# Substitutions in a minibinder against an Actinomycetes histidine kinase

Target sequence: MPEAQDEAGLIARTAEVLASEVSVQPGEDDSLTVYFQGTVVSMRALSLAPGLDVLSLTQVLAWDLPVTDQLRADVEQASGSSNFGTVKLAVHEVTADVLLHYTFPAGTLSNEALRTMLMMVLGVGAEVGARIRG

Starting minibinder, 91 residues: GKYTLLILEEDVLGDSSVNVYVFDETLDLLAQKHYDGDVDVDEDDDTGIVTITIYDKDGNVLITFEVEIEDFVELEPHPELGIAKVVLFRV

Computed backbone of the complex, before any changes:
Amino acid sequence: MPEAQDEAGLIARTAEVLASEVSVQPGEDDSLTVYFQGTVVSMRALSLAPGLDVLSLTQVLAWDLPVTDQLRADVEQASGSSNFGTVKLAVHEVTADVLLHYTFPAGTLSNEALRTMLMMVLGVGAEVGARIRG
Amino acid sequence: GKYTLLILEEDVLGDSSVNVYVFDETLDLLAQKHYDGDVDVDEDDDTGIVTITIYDKDGNVLITFEVEIEDFVELEPHPELGIAKVVLFRV
Repeated sequence: MPEAQDEAGLIARTAEVLASEVSVQPGEDDSLTVYFQGTVVSMRALSLAPGLDVLSLTQVLAWDLPVTDQLRADVEQASGSSNFGTVKLAVHEVTADVLLHYTFPAGTLSNEALRTMLMMVLGVGAEVGARIRG
Repeated sequence: GKYTLLILEEDVLGDSSVNVYVFDETLDLLAQKHYDGDVDVDEDDDTGIVTITIYDKDGNVLITFEVEIEDFVELEPHPELGIAKVVLFRV
């Protein structure tokens, strides 16, 4: 099946915009993988409608942590104070990973605005991850 | 001029959040607001008024607002990306 041109175009533009700032690599399923300050980010593009393309990103901020009341409180506080996306726990029995997830309408942004938004989101996630890892 | 609203509800790992985006007629993003919770969209077909209610995780109403719309489209959800509801309004 042919892919939507807008999705591939947005992914290519995102990679170009970020290449001077961070390490960017192709990911699985037409995603991008970005490494930033101890975090790993997966980004995908999706066309919701003509002229309305979004980027969806998931950033692993920390991983394989013991689940404690303090960890849950820290994540809830980080999520509640976030203007860009949601900080969540992915719990696997007694351990957890901390994720930031954000989807935004990137398709109409200029390259400058896209770069600024992405670096701001990545920066927030990296700061949360560093705080949690201690 | 006319505005476009995008309501985007996400459900990732059982946690729902709602983003509301406002665009101008050229699709430049003017504003955005994030809520931890769920959204309900109810259209009165007789009046063309859509009521949007956002709830917190405990089911309390965070905000309710009404828009008189020219057009309303609910787009396909994408659960593989955590996108549970996508609604566009032209106001």

The site on the histidine kinase lay mostly along β-strands. Target residues Leu46, Leu48, Leu52 and Pro105 formed a hydrophobic patch, His101, Tyr102 and Thr103 offered hydrogen bonds, and the stretch from Ser82 to Ala90 presented backbone groups along with Thr86 and Lys88. Below, target residues are always identified as such, and all others belong to the binder.

Every structure and outcome here came from computational prediction, with nothing measured in an assay. Each variant was compared with the template, meaning the best design up to that point.

## The strand around target Thr103 and its flanks

The Leu8Tyr variant's predicted affinity for the target decreased. Leu8 had only grazed target Leu48 and Thr103, and the tyrosine version could not be placed reliably on the target. A larger ring with a polar tip may have been hard to accommodate there.

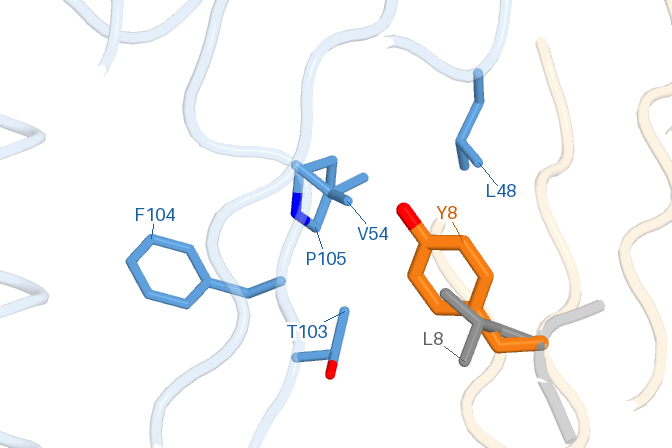
Leu8Tyr is shown near target Leu48, Thr103 and Pro105, with the old side chain gray, the new one orange and target residues blue. Here and below, any dashes link polar atoms that lie close in one sampled model; the text counts only contacts that most of the models share.

In modelled binding, the Glu10Ser/Gln32Asp variant was impaired. Glu10 had hydrogen-bonded to target His101 and Thr103, and Gln32 to target Tyr102 and the backbone of target Asn83. No dependable complex emerged. Both replacements were shorter and perhaps could not reach those partners, though either might have caused the loss.

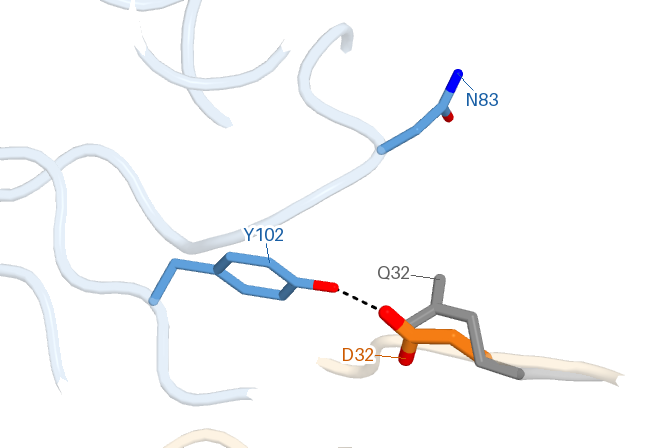
Gln32Asp is shown beside target Asn83 and Tyr102.

Asn19Leu against the template gave the predicted binding advantage to the variant. Asparagine had scarcely met target Thr103, whereas leucine packed against target Tyr102 and Thr103, plausibly burying more nonpolar surface. Leu8 also settled against target Thr103. This variant became the template.

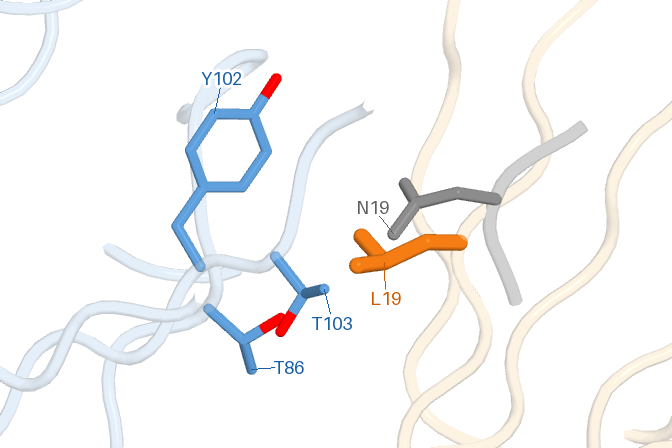
Asn19Leu is shown with target Thr86, Tyr102 and Thr103.

The Leu8Ser/Leu81Gln variant's computed affinity decreased sharply. Leu8 had rested on target Thr103, and Leu81 on target Arg44 and Leu46. The variant had no trustworthy binding geometry, possibly because polar side chains gave up hydrophobic packing in two places at once.

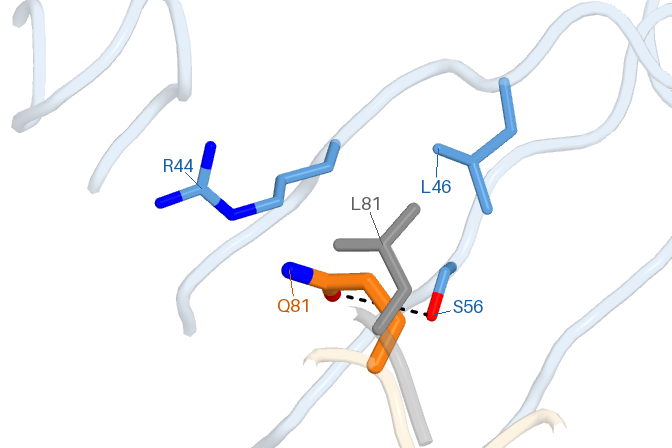
Leu81Gln is shown near target Arg44, Leu46 and Ser56.

In predicted binding, Ser16Trp/Tyr21Ile was severely impaired. Ser16 had brushed target Lys88, while Tyr21 had hydrogen-bonded to the target's Tyr102 and Thr103 backbone and packed against its Phe104 and Pro105. The new complex was too uncertain to interpret. Losing the ring at 21, adding bulk at 16, or both could have been responsible.

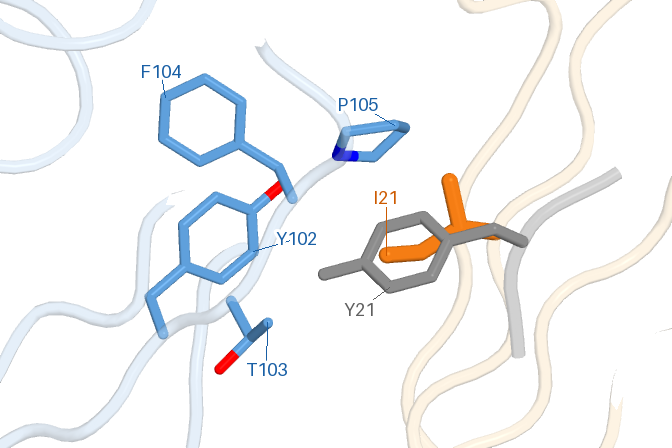
Tyr21Ile is shown along target residues Tyr102 to Pro105.

Between Glu10Arg/Leu27Gln and the template, the template held a large advantage in expected binding. Glu10 had bonded to target His101 and Thr103, while Leu27 had only skimmed target Thr108. The variant lacked a reliable placement. Arginine's greater length and opposite charge probably suited those bonds poorly, although its effect was not isolated.

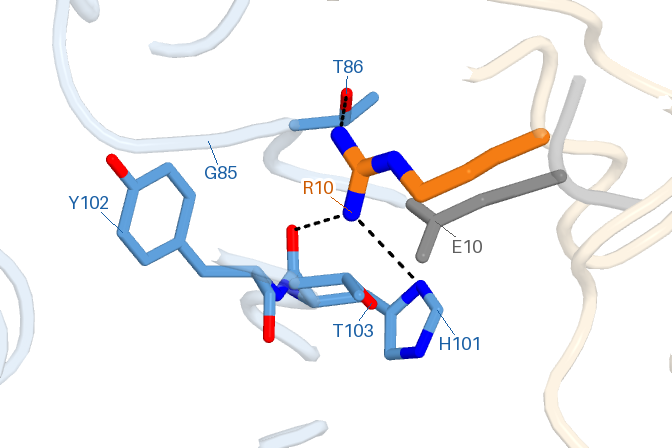
Glu10Arg is shown near target Thr86, His101 and Thr103.

## A binder loop away from the site

The Thr47Glu variant's predicted affinity was maintained. Neither side chain made a lasting contact with the target, which probably explained why the added charge mattered little. The template kept Thr47.

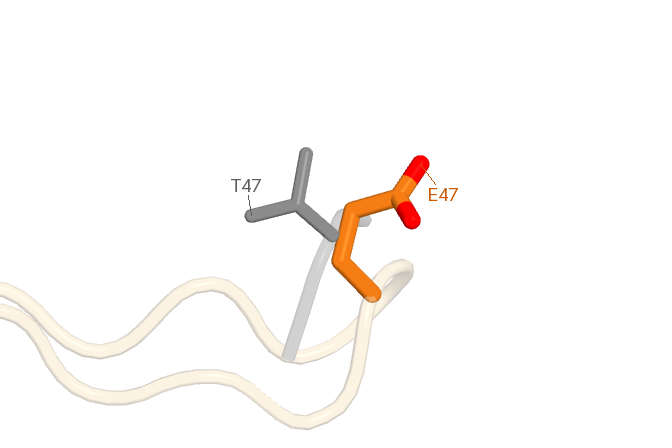
Thr47Glu is shown with no target residue close enough to draw.

## Around target Gly85, Thr86 and Lys88

In computed binding, the Leu19Asn/Phe23Leu variant was improved. The restored Asn19 only lightly touched target Gly85, Tyr102 and Thr103, and Leu23 made less contact with target Pro105 than phenylalanine had. Elsewhere, Val12 gained packing on target Thr86 and Gln32 on target Phe84, and His34 bonded to the backbone of target Gly85, while Asp15 and Ser17 lost hydrogen bonds.

This variant became the template. It differed from the starting design only by Phe23Leu, so the smaller side chain may have let the binder seat more favorably.

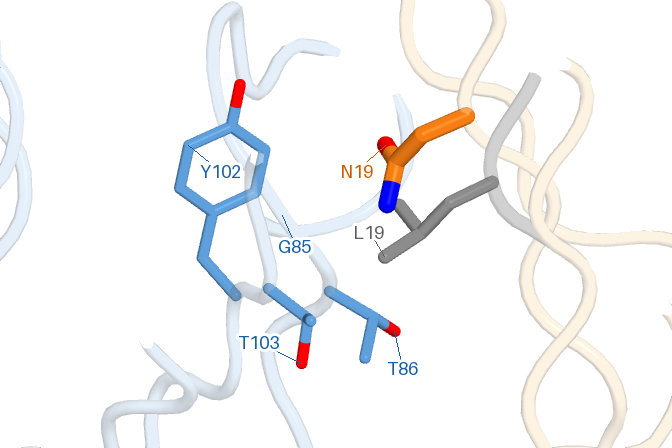
Leu19Asn is shown with target Gly85, Thr86, Tyr102 and Thr103.

Asn19Phe/His34Gln against the template left the predicted binding advantage with the template. Phe19 packed on target Gly85 and Tyr102, where asparagine had made light contact, and Gln34 kept the backbone bond to target Gly85 while adding one to target Ser82. However, Val12 and Asp36 lost contact with target Thr86, which may have outweighed those gains.

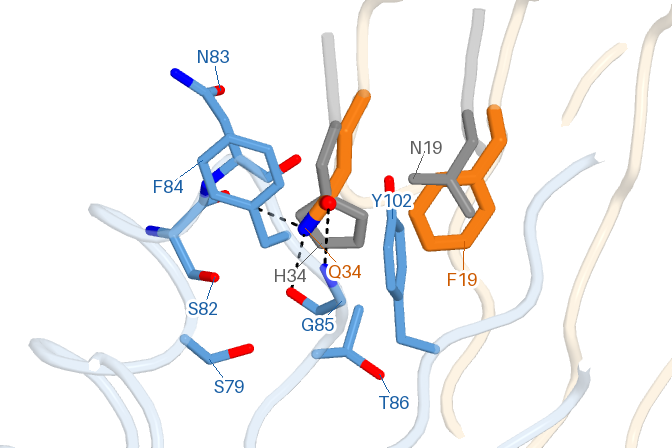
His34Gln and Asn19Phe are shown around target Ser82, Asn83, Gly85 and Tyr102.

The Val12Trp/Leu29Val variant's modelled affinity decreased greatly. Val12 had lain against target Thr86 and His101, whereas tryptophan left the threonine and spread over target Lys88, Leu99, Leu100 and His101. Position 29 exchanged faint contacts with target Leu109 and Met117 for packing on target Pro105. The bulky indole may have shifted the binder, but the pair did not separate the two effects.

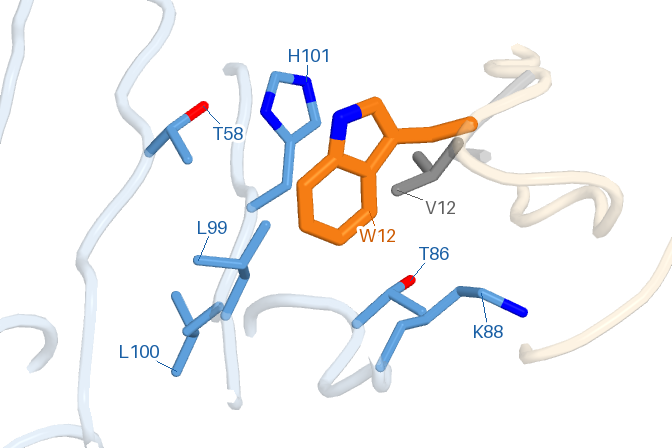
Val12Trp is shown among target Thr86, Lys88, Leu99 and His101.

In expected binding, Asp36Ala/Val86Ile was impaired. Alanine gave up the hydrogen bonds from Asp36 to target Ser79 and Thr86, while Ile86 packed on target Leu48 as valine had. Either the missing polar group or the extra bulk at binder position 86 could have contributed.

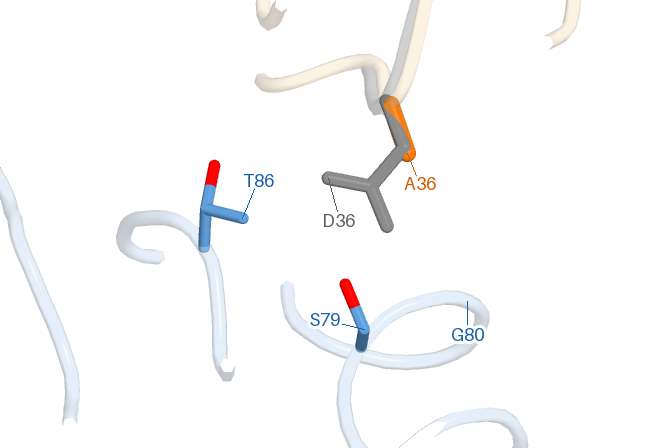
Asp36Ala is shown near target Ser79, Gly80 and Thr86.

When Leu6Ile/Asp36His was set against the template, predicted binding favored the template. Ile6 retained leucine's contact with target Leu52 but lost target Pro105. His36 still bonded to target Ser79, but packed against target Thr86 in place of a hydrogen bond, and Val12 and Ser17 lost their packing there. Altered shape at either position may have loosened the fit.

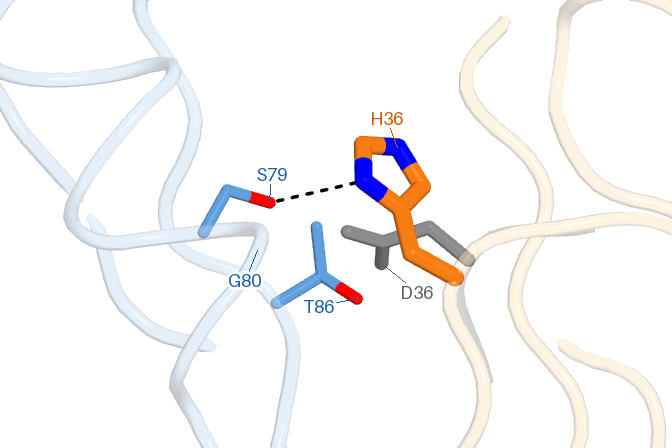
Asp36His is shown beside target Ser79, Gly80 and Thr86.

The Leu13Tyr variant's computed affinity decreased. Tyrosine kept this loop's contact with target Ala90 and added target Leu99, while Val86 came away from target Leu48. The local contacts did not explain the decline.

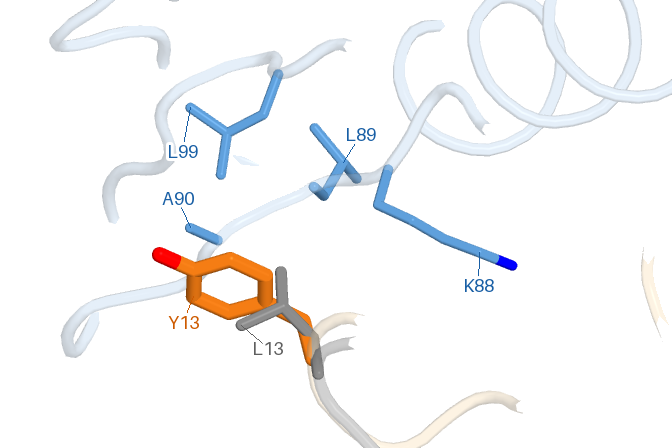
Leu13Tyr is shown with target Lys88, Ala90 and Leu99.

In modelled binding, the His34Asp variant was impaired. Aspartate preserved the bond to the backbone of target Gly85 but lost histidine's packing on target Gly85 and Thr86. Val12 and Asp36 also lost contact with that threonine. This suggested that the ring supplied useful coverage beyond its hydrogen bond.

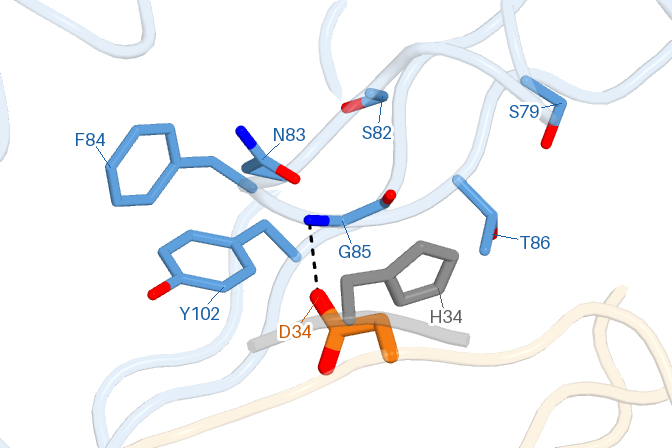
His34Asp is shown along target residues Ser82 to Thr86.

## The patch at target Arg44, Leu46 and Leu48

Ile83Trp against the template was a tie in predicted binding. Isoleucine had sat at the fringe of target Leu46 and Leu48, and tryptophan found no steady contact, so its extra surface apparently went unused. Glu80 gained a salt bridge to target Arg44 without evident net benefit, and the template stayed.

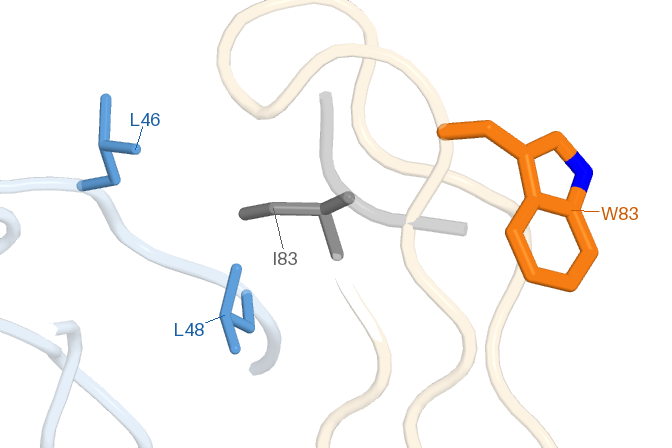
Ile83Trp is shown near target Leu46 and Leu48.

The Asp36Tyr/Leu81Tyr variant's expected affinity was maintained. Tyr36 replaced aspartate's hydrogen bonds with packing on target Ser79, Gly80 and Thr86. Tyr81 kept leucine's contact with target Leu46, packed and hydrogen-bonded with target Arg44, and made a backbone bond to target His101. Gains and losses may have cancelled, and neither substitution was carried forward.

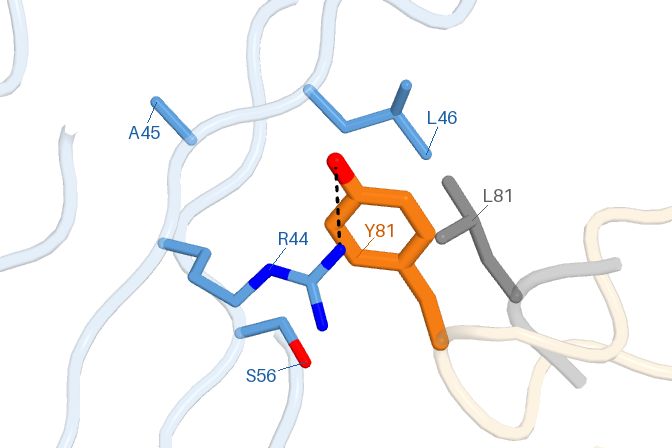
Leu81Tyr is shown beside target Arg44, Leu46 and Ser56.

## The edge at target Pro105 and Thr108

In predicted binding, the Tyr21Phe/Asp28Asn variant was improved. Phe21 lost tyrosine's bond to the backbone of target Thr103, but stayed against target Phe104 and Pro105 and also packed on target Tyr102. Asn28, like aspartate, only grazed target Thr108 and Leu109. Leu6 gained packing on target Leu48, and Asp36 lost its hydrogen bonds to the target. Removing a hydroxyl or a charge may have lowered the cost of shedding water, though neither was tested alone. Both substitutions were kept.

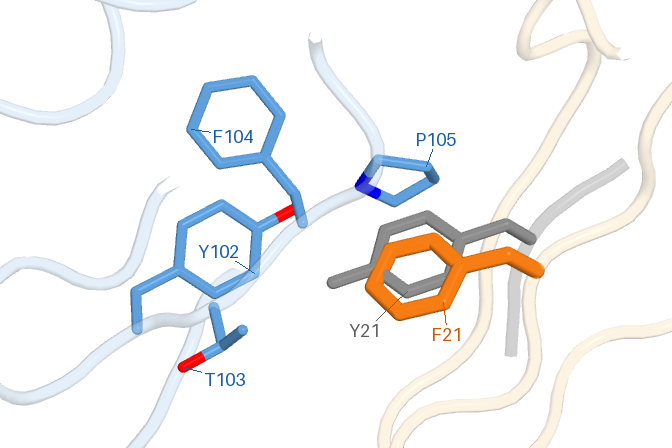
Tyr21Phe is shown against target Tyr102, Thr103, Phe104 and Pro105.

## The whole interface

The best design carried Tyr21Phe, Phe23Leu and Asp28Asn. Its predicted binding ranked far above that of the start, and its interface was modelled with confidence.

Best design: GKYTLLILEEDVLGDSSVNVFVLDETLNLLAQKHYDGDVDVDEDDDTGIVTITIYDKDGNVLITFEVEIEDFVELEPHPELGIAKVVLFRV

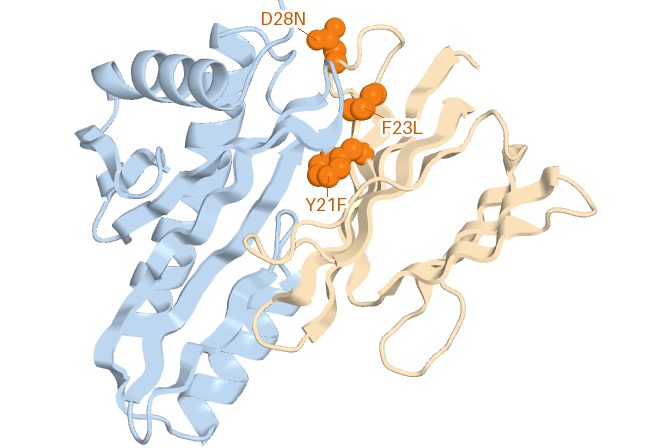
The whole complex is shown with the target pale blue, the binder pale orange and the side chains that differ from the start as orange spheres.

The predictions favored a binder that covered the target's hydrophobic patch with Leu6, Leu75, Leu81, Val86 and Leu88, with an aromatic ring at 21 and leucine rather than phenylalanine at 23. Polar contacts came from Glu10 to target His101 and Thr103, Gln32 to target Tyr102, Ser17 to target Thr86, and an Asp15 salt bridge to target Lys88. Compact Val12, Leu13 and the His34 ring covered the target from Gly85 to Ala90. Leucine at 19 helped in the starting design but was never combined with Leu23.

The predictions argued most directly against tyrosine at 8 or 13 and aspartate at 34. Paired substitutions also cautioned, less conclusively, against replacing Glu10, shortening Gln32, placing tryptophan at 12 or 16, removing the ring at 21, or putting serine at 8 and glutamine at 81. Larger side chains often added contacts without improving computed affinity, so the fit of the whole binding face appeared to matter more than any one added contact.